# Reading a minibinder's interface, swap by swap

A phenylalanine stands among the helical residues of this binding site, offering a broad, oily ring near a strand that carries positively charged side chains. The target is the N-terminal Ras-GEF domain of zebrafish Ral guanine nucleotide dissociation stimulator-like 1, and its partner is an 87-residue minibinder. All structures and binding outcomes here are computed, not measured.

Target sequence: KIRSIRAGTLERLVETLLTAFGDNDLTYTSIFLSTYRAFASTQSVLELLLDRYGSFEDCEGERSQCQTGESRKAVRKALASILRAWLDQCPEDFQEPPSYPSLHRVLGFLQKAMPGSEPMRRAQSLLEQLR

Starting binder: EGIRYFFPYAQFPPDKNGNITILNSVAAVDEDGRLKSMIVVWENGKIIKEFSAEEFGVDPDRQLSDEEIEEIIDEKDDEAYEEYINQ

Folding the sequences together gives this model.
Amino acid sequence: KIRSIRAGTLERLVETLLTAFGDNDLTYTSIFLSTYRAFASTQSVLELLLDRYGSFEDCEGERSQCQTGESRKAVRKALASILRAWLDQCPEDFQEPPSYPSLHRVLGFLQKAMPGSEPMRRAQSLLEQLR
Amino acid sequence: EGIRYFFPYAQFPPDKNGNITILNSVAAVDEDGRLKSMIVVWENGKIIKEFSAEEFGVDPDRQLSDEEIEEIIDEKDDEAYEEYINQ
Repeated sequence: KIRSIRAGTLERLVETLLTAFGDNDLTYTSIFLSTYRAFASTQSVLELLLDRYGSFEDCEGERSQCQTGESRKAVRKALASILRAWLDQCPEDFQEPPSYPSLHRVLGFLQKAMPGSEPMRRAQSLLEQLR
Repeated sequence: EGIRYFFPYAQFPPDKNGNITILNSVAAVDEDGRLKSMIVVWENGKIIKEFSAEEFGVDPDRQLSDEEIEEIIDEKDDEAYEEYINQ
């Protein structure tokens, strides 16, 4: 039996989605997305995710001694992968009647942060299906 | 200062047919170290077992260390696995 245990508050576990990106962390991401509804709402997780992403952008700046642009690209790639997996794996999470607030929130974010991205196209397609 | 969650992942040895089982769990612990609940999830997201605070074999009001919590989680993962494979 092989075990791995992560522990923390909801905020820390959501932050881990962004910082533990990689092939091994695809298992963590898939598991988190399958289980989080037992202890948190979609809106809460989405807002925490976007807030933690924004915190990583606060380390942005041309004044950095290291290549923060590289770190920002890695975090941006992680977020895009998480949102795509979320929309693909659990589209029902974004279907809160009557107004689909989580879907609109993620679309608004993606239009500003990642225009033309794969997760944006997935979110747009889902919204069209819900007409 | 809020609820903390333990998020274990367990991979069990191959069975006689070579099948590998992976279980994931989420256990909720309050700020005082009281183990409140746990769910066990099959690798495809199916919940296969749920435990309430009374089902961990300890006083629900007892304050537990992280190490004690992890041991209880490990035991309950084994229990859930055995029940699931015997269905």

Each variant is made from, and compared with, the best design so far, called the parent.

## F7A

Q: Binder Phe7, on the first strand, pairs its backbone with target Arg6 and touches target Tyr28, Ile31 and Phe32. Is F7A worth pursuing for binding?

A: No, it is predicted to bind worse, so the parent stays. The model cannot place this variant reliably. Alanine is probably too small to cover the hydrophobic surface that the ring occupied.

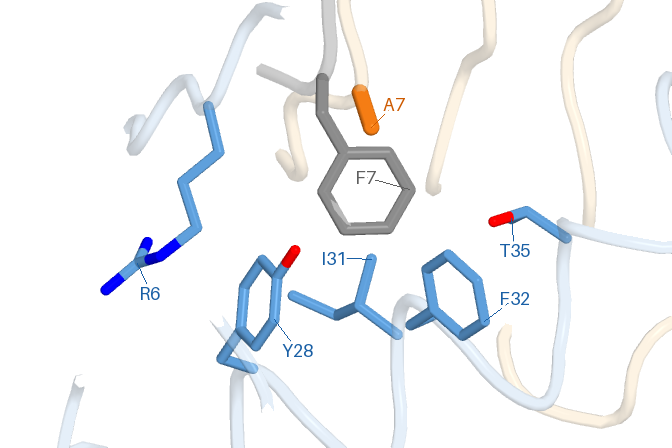
F7A, with the old side chain in gray, the new one in orange, and target Arg6, Tyr28, Ile31, Phe32 and Thr35 in blue. Dashes in these pictures mark polar contacts in a single prediction; only those that persist from model to model count as bonds in the text.

## I39F

Q: Binder Ile39, on the third strand, only grazes target Thr35 and Ala38. How does binding shift, if at all, with I39F?

A: Predicted binding hardly shifts, and the swap is not kept. The new ring just brushes target Ala38. Contacts rearrange elsewhere, but the extra bulk seems to find little to grip.

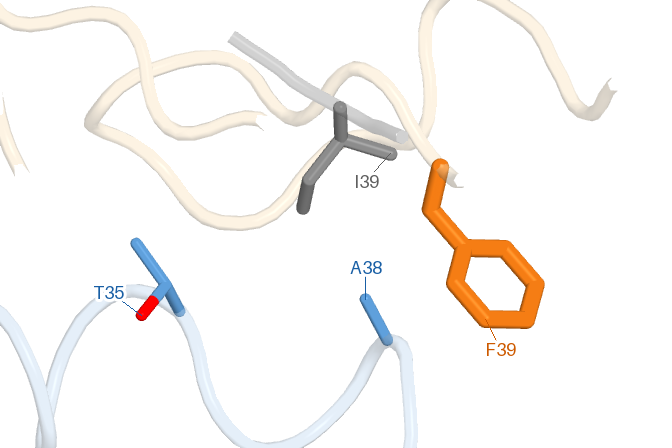
I39F beside target Thr35 and Ala38.

## D74I

Q: Binder Asp74, on the first helix, forms salt bridges with target Lys1 and Arg3, plus a backbone hydrogen bond to that lysine. Is D74I better, worse or the same for binding?

A: Better, by prediction, and it becomes the parent. Ile74 lies against target Arg3 and Ile5, while binder Asp78 picks up a salt bridge to Arg3. The swap likely buries more nonpolar surface while a neighboring acid looks after the charge.

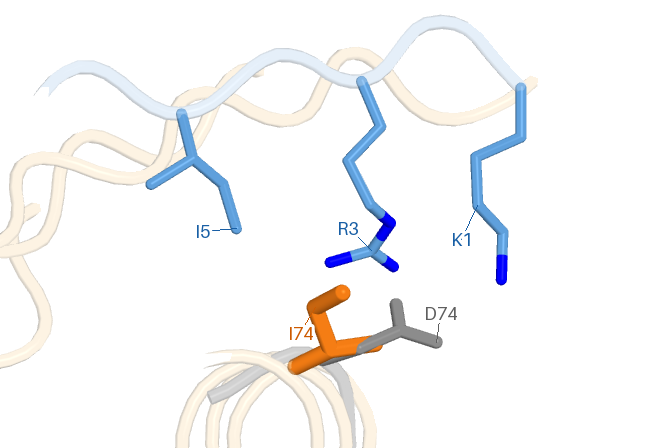
D74I with target Lys1, Arg3 and Ile5.

## F7L

Q: In this parent, binder Phe7 touches target Arg6, Tyr28, Ile31, Phe32 and Phe39. Does F7L hurt or help binding?

A: It helps predicted binding greatly, and the parent now carries D74I/F7L. Leu7 keeps the backbone bond to target Arg6 and nestles against target Leu13 and Phe39, while binder Phe6 and Pro8 gain contact with target Ile5. Taken with the alanine result, this suggests that the position needs hydrophobic bulk, and that a branched chain fits more comfortably than a flat ring.

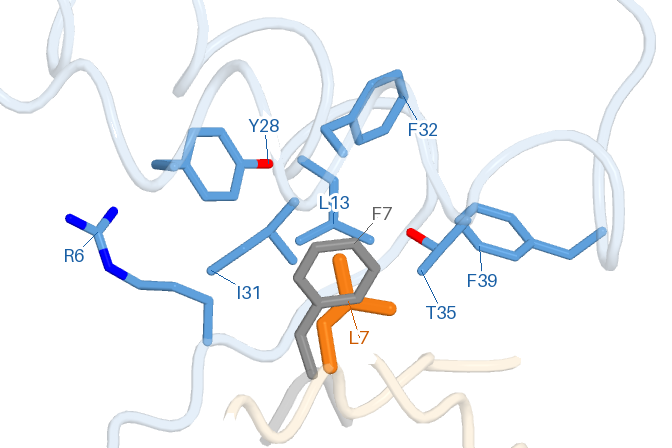
F7L among target Arg6, Leu13, Tyr28, Ile31, Phe32 and Phe39.

## R4Q/Y5V/Y9N/E70Q

Q: Binder Arg4 touches target Gly8 and Thr9, and binder Glu70 touches target Ile5. Binder Tyr5 and Tyr9 both pair with the target's backbone, the former also reaching target Leu13 and Phe39, the latter target Ile31. Does R4Q/Y5V/Y9N/E70Q improve or worsen binding?

A: It sharply worsens predicted binding and is set aside. No dependable bound arrangement emerges. Losing two aromatic side chains from the pairing strand is a plausible cause, but the four swaps cannot be judged separately.

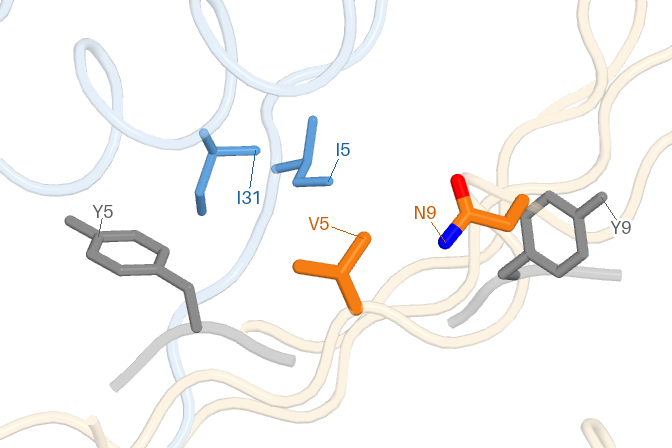
Y5V and Y9N near target Ile5 and Ile31, with the old binder laid onto the new pose.

## P8V

Q: Binder Pro8, within the first strand, rests on target Ile5. Is P8V worth pursuing?

A: No, modelled binding is worse, and the parent keeps proline. Val8 touches target Arg3 and Ile5, but binder Phe6 and Ile73 both lose contact with that isoleucine. Although valine usually suits a strand, here it may disturb how its neighbors sit.

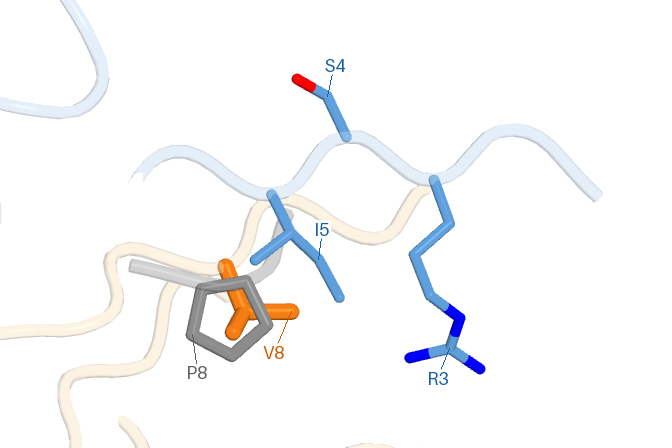
P8V alongside target Arg3, Ser4 and Ile5.

## I3S/A10E/F12D/D78Q

Q: Binder Ile3, in a loop, skims target Thr9. Binder Ala10 and Phe12 touch target Arg3 and Lys1 respectively, and binder Asp78 forms salt bridges with both. How does binding shift with I3S/A10E/F12D/D78Q?

A: The prediction shifts far downward, so the parent stands. Glu10 pairs with both target charges and Asp12 with target Lys1, while Gln78 has no lasting contact and Ser3 stays peripheral. Exposed salt bridges compete with water, so the new ones may not repay the lost ring and the lost Asp78 bridges. No single swap can be blamed.

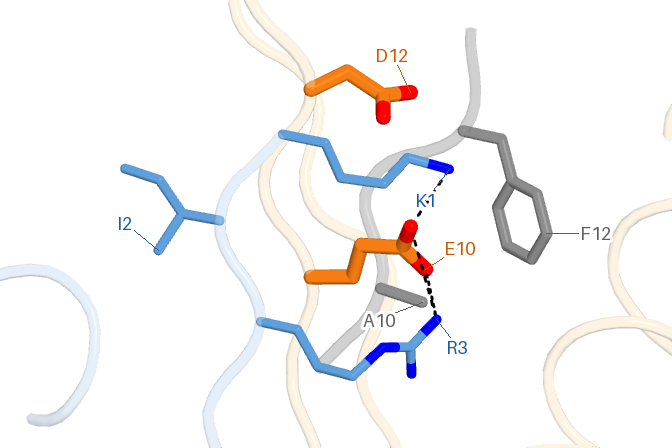
A10E and F12D with target Lys1, Ile2 and Arg3.

## R4Y/Y9S/Q11E/I73F

Q: Binder Arg4 lies over target Gly8 and Thr9, and binder Ile73 meets target Ile5. Binder Tyr9 and Gln11 make backbone bonds to target Ser4 and Ile2 respectively. Is R4Y/Y9S/Q11E/I73F better, worse or the same?

A: Far worse in computed binding, and it is dropped. Tyr4 keeps the old contacts, but Ser9 now bonds to target Arg3 as well as Ser4, Glu11 bonds to target Lys1, and Phe73 moves to target Ile2. Binder Phe6 and Pro8 also leave target Ile5. Together, the swaps appear to pull the paired strands out of alignment, despite a new salt bridge from Glu11 to target Arg3.

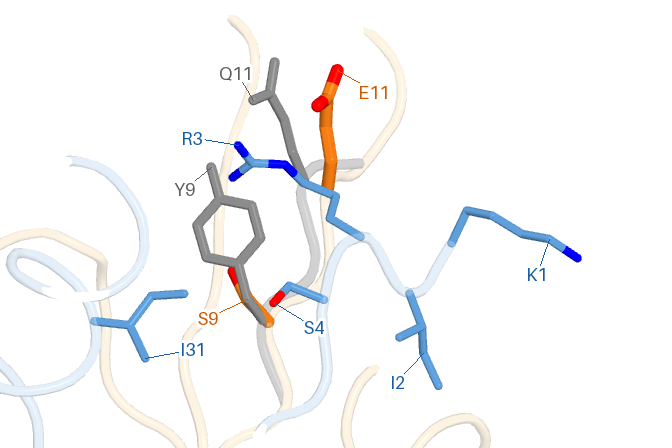
Y9S and Q11E with target Lys1, Ile2, Arg3, Ser4 and Ile31.

## I74D

Q: Binder Ile74 sits against target Arg3 and Ile5. Does I74D hurt or help binding?

A: It hurts predicted binding, so isoleucine remains. Asp74 regains a salt bridge to target Arg3, but neither it nor binder Ile73 touches target Ile5. This mirrors D74I and supports the idea that nonpolar contact is worth more here than another charge pair.

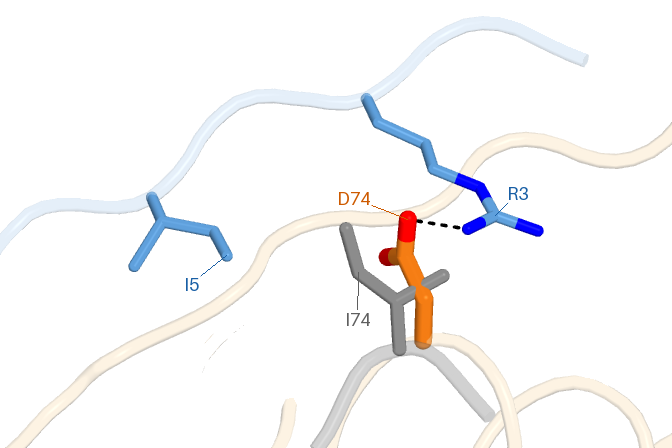
I74D next to target Arg3 and Ile5.

## V26N

Q: Binder Val26, on the second strand, presses against target Thr35 and Phe39. Does V26N improve or worsen binding?

A: It worsens modelled binding by a wide margin and is not carried forward. Asn26 keeps both contacts and adds a hydrogen bond to the backbone of target Thr35. That bond probably fails to cover the cost of stripping water from an amide beside a hydrophobic ring.

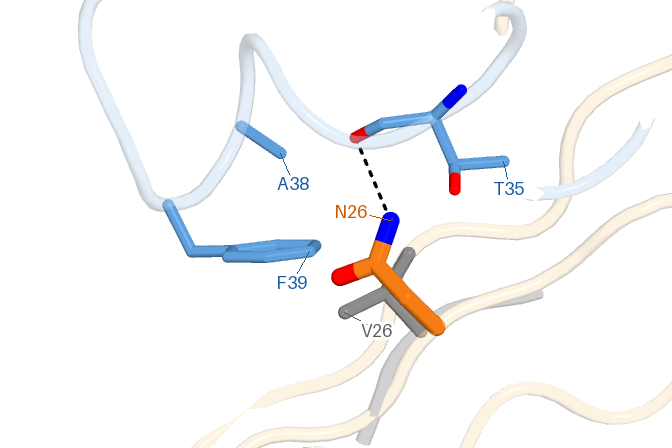
V26N facing target Thr35, Ala38 and Phe39.

## R4Y/Y9I/N24L/I74E

Q: Binder Arg4 contacts target Gly8 and Thr9, binder Tyr9 target Ile31, and binder Ile74 target Arg3 and Ile5. Binder Asn24 lightly brushes target Ile31, Ser34 and Thr35. Is R4Y/Y9I/N24L/I74E worth pursuing?

A: No, it is predicted to bind far worse, and the parent is unchanged. The complex is too uncertain for its contacts to be read. An acid at position 74 may contribute, given the aspartate results, but the other swaps could matter as much.

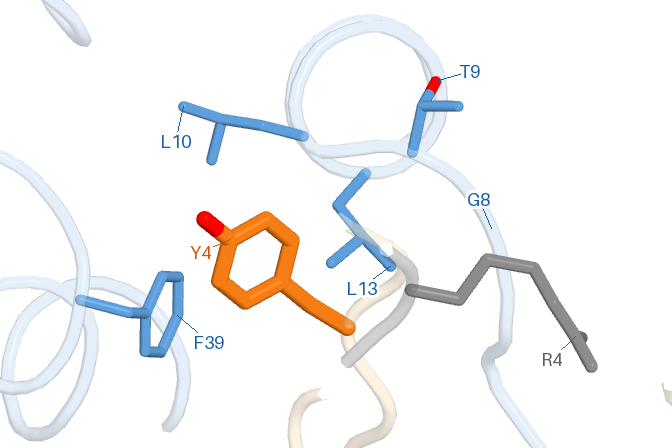
R4Y near target Gly8, Thr9, Leu10, Leu13 and Phe39.

## E70L

Q: Binder Glu70, on the first helix, leans on target Ile5. How does binding shift, if at all, with E70L?

A: It shifts slightly downward in the prediction, so glutamate stays. Leu70 still touches target Ile5, but binder Phe6 and Ile73 no longer do. The leucine may simply unsettle its neighbors, though so small a difference deserves a cautious reading.

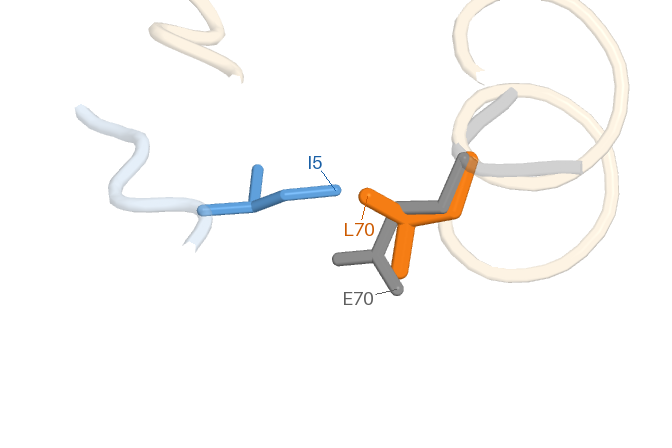
E70L beside target Ile5.

## Y5W

Q: Binder Tyr5 makes a backbone bond to target Gly8 and touches target Leu13 and Phe39. Is Y5W better, worse or the same as the parent?

A: About the same in predicted binding, and tyrosine is retained. Trp5 preserves the backbone bond and the contact with target Phe39 but loses target Leu13. The larger ring seems tolerated without offering an advantage.

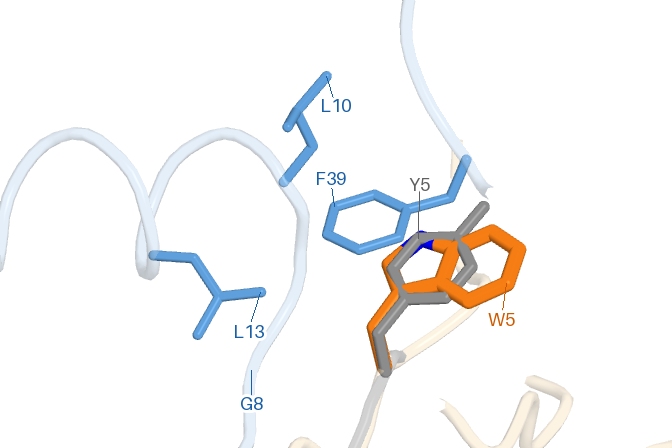
Y5W with target Gly8, Leu10, Leu13 and Phe39.

## I3P/P8S/V26A/A28I

Q: Binder Ile3 grazes target Thr9, binder Pro8 touches target Ile5, and binder Val26 meets target Thr35 and Phe39. Binder Ala28, on the second strand, has no consistent partner. Does I3P/P8S/V26A/A28I hurt or help binding?

A: It helps predicted binding, and all four swaps are kept. Ile28 reaches target Phe39, Ala26 retains valine's contacts, and Pro3 and Ser8 touch the target only faintly. Binder Tyr5, Leu7 and Tyr9 gain target Leu10, Phe32 and Thr27 respectively. Shifting bulk from position 26 to 28 may seat the sheet better against the target's helices, but no variant isolates that effect.

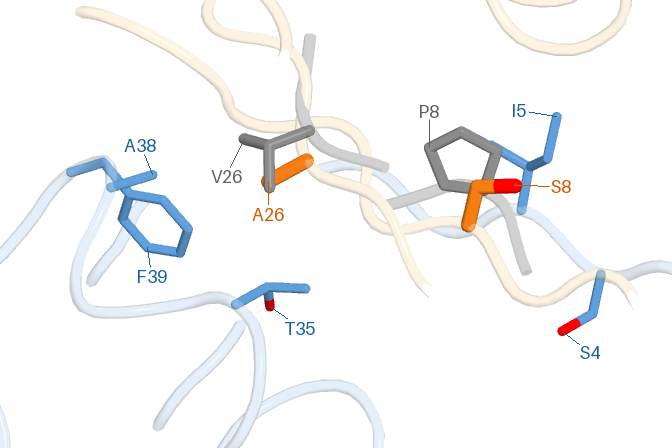
V26A and P8S with target Ser4, Ile5, Thr35, Ala38 and Phe39.

## What this target wants

The best design carries I3P/F7L/P8S/V26A/A28I/D74I. It is predicted to bind far better than the starting binder, and its interface is modelled with confidence.

Final binder: EGPRYFLSYAQFPPDKNGNITILNSAAIVDEDGRLKSMIVVWENGKIIKEFSAEEFGVDPDRQLSDEEIEEIIIEKDDEAYEEYINQ

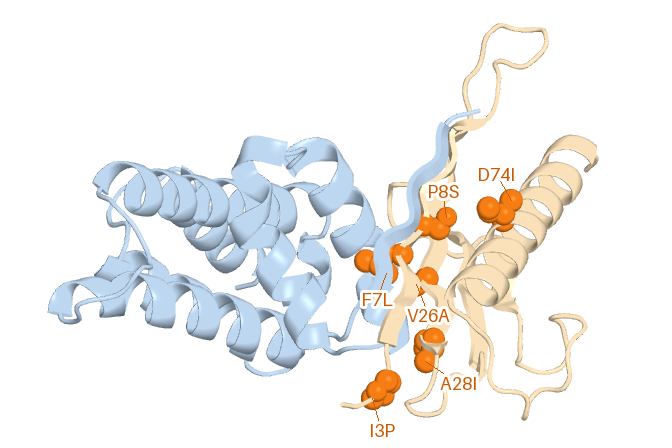
The whole final complex, with the target in pale blue, the binder in pale orange, and side chains that differ from the start as orange spheres.

The predictions favor a binder that pairs strand to strand with the target, with backbone bonds from binder Tyr5, Leu7, Tyr9 and Gln11 to target Gly8, Arg6, Ser4 and Ile2. Leucine is preferred at binder position 7, where it reaches target Leu13, Phe32 and Phe39. Either tyrosine or tryptophan serves at position 5. Keeping binder Tyr9 looks prudent, although it is only ever replaced alongside other residues.

Around target Phe39, the predictions favor nonpolar side chains, with alanine at binder position 26 and isoleucine at 28 in the best combination. On the binder's helix, they favor Ile74 against target Arg3 and Ile5, with a slight preference for glutamate over leucine at 70. Binder Asp78 supplies the salt bridges to target Lys1 and Arg3.

They argue against alanine at binder position 7, valine at 8, asparagine at 26 and aspartate at 74. On this surface, an added hydrogen bond or salt bridge is not expected to make up for a well-fitted hydrophobic side chain.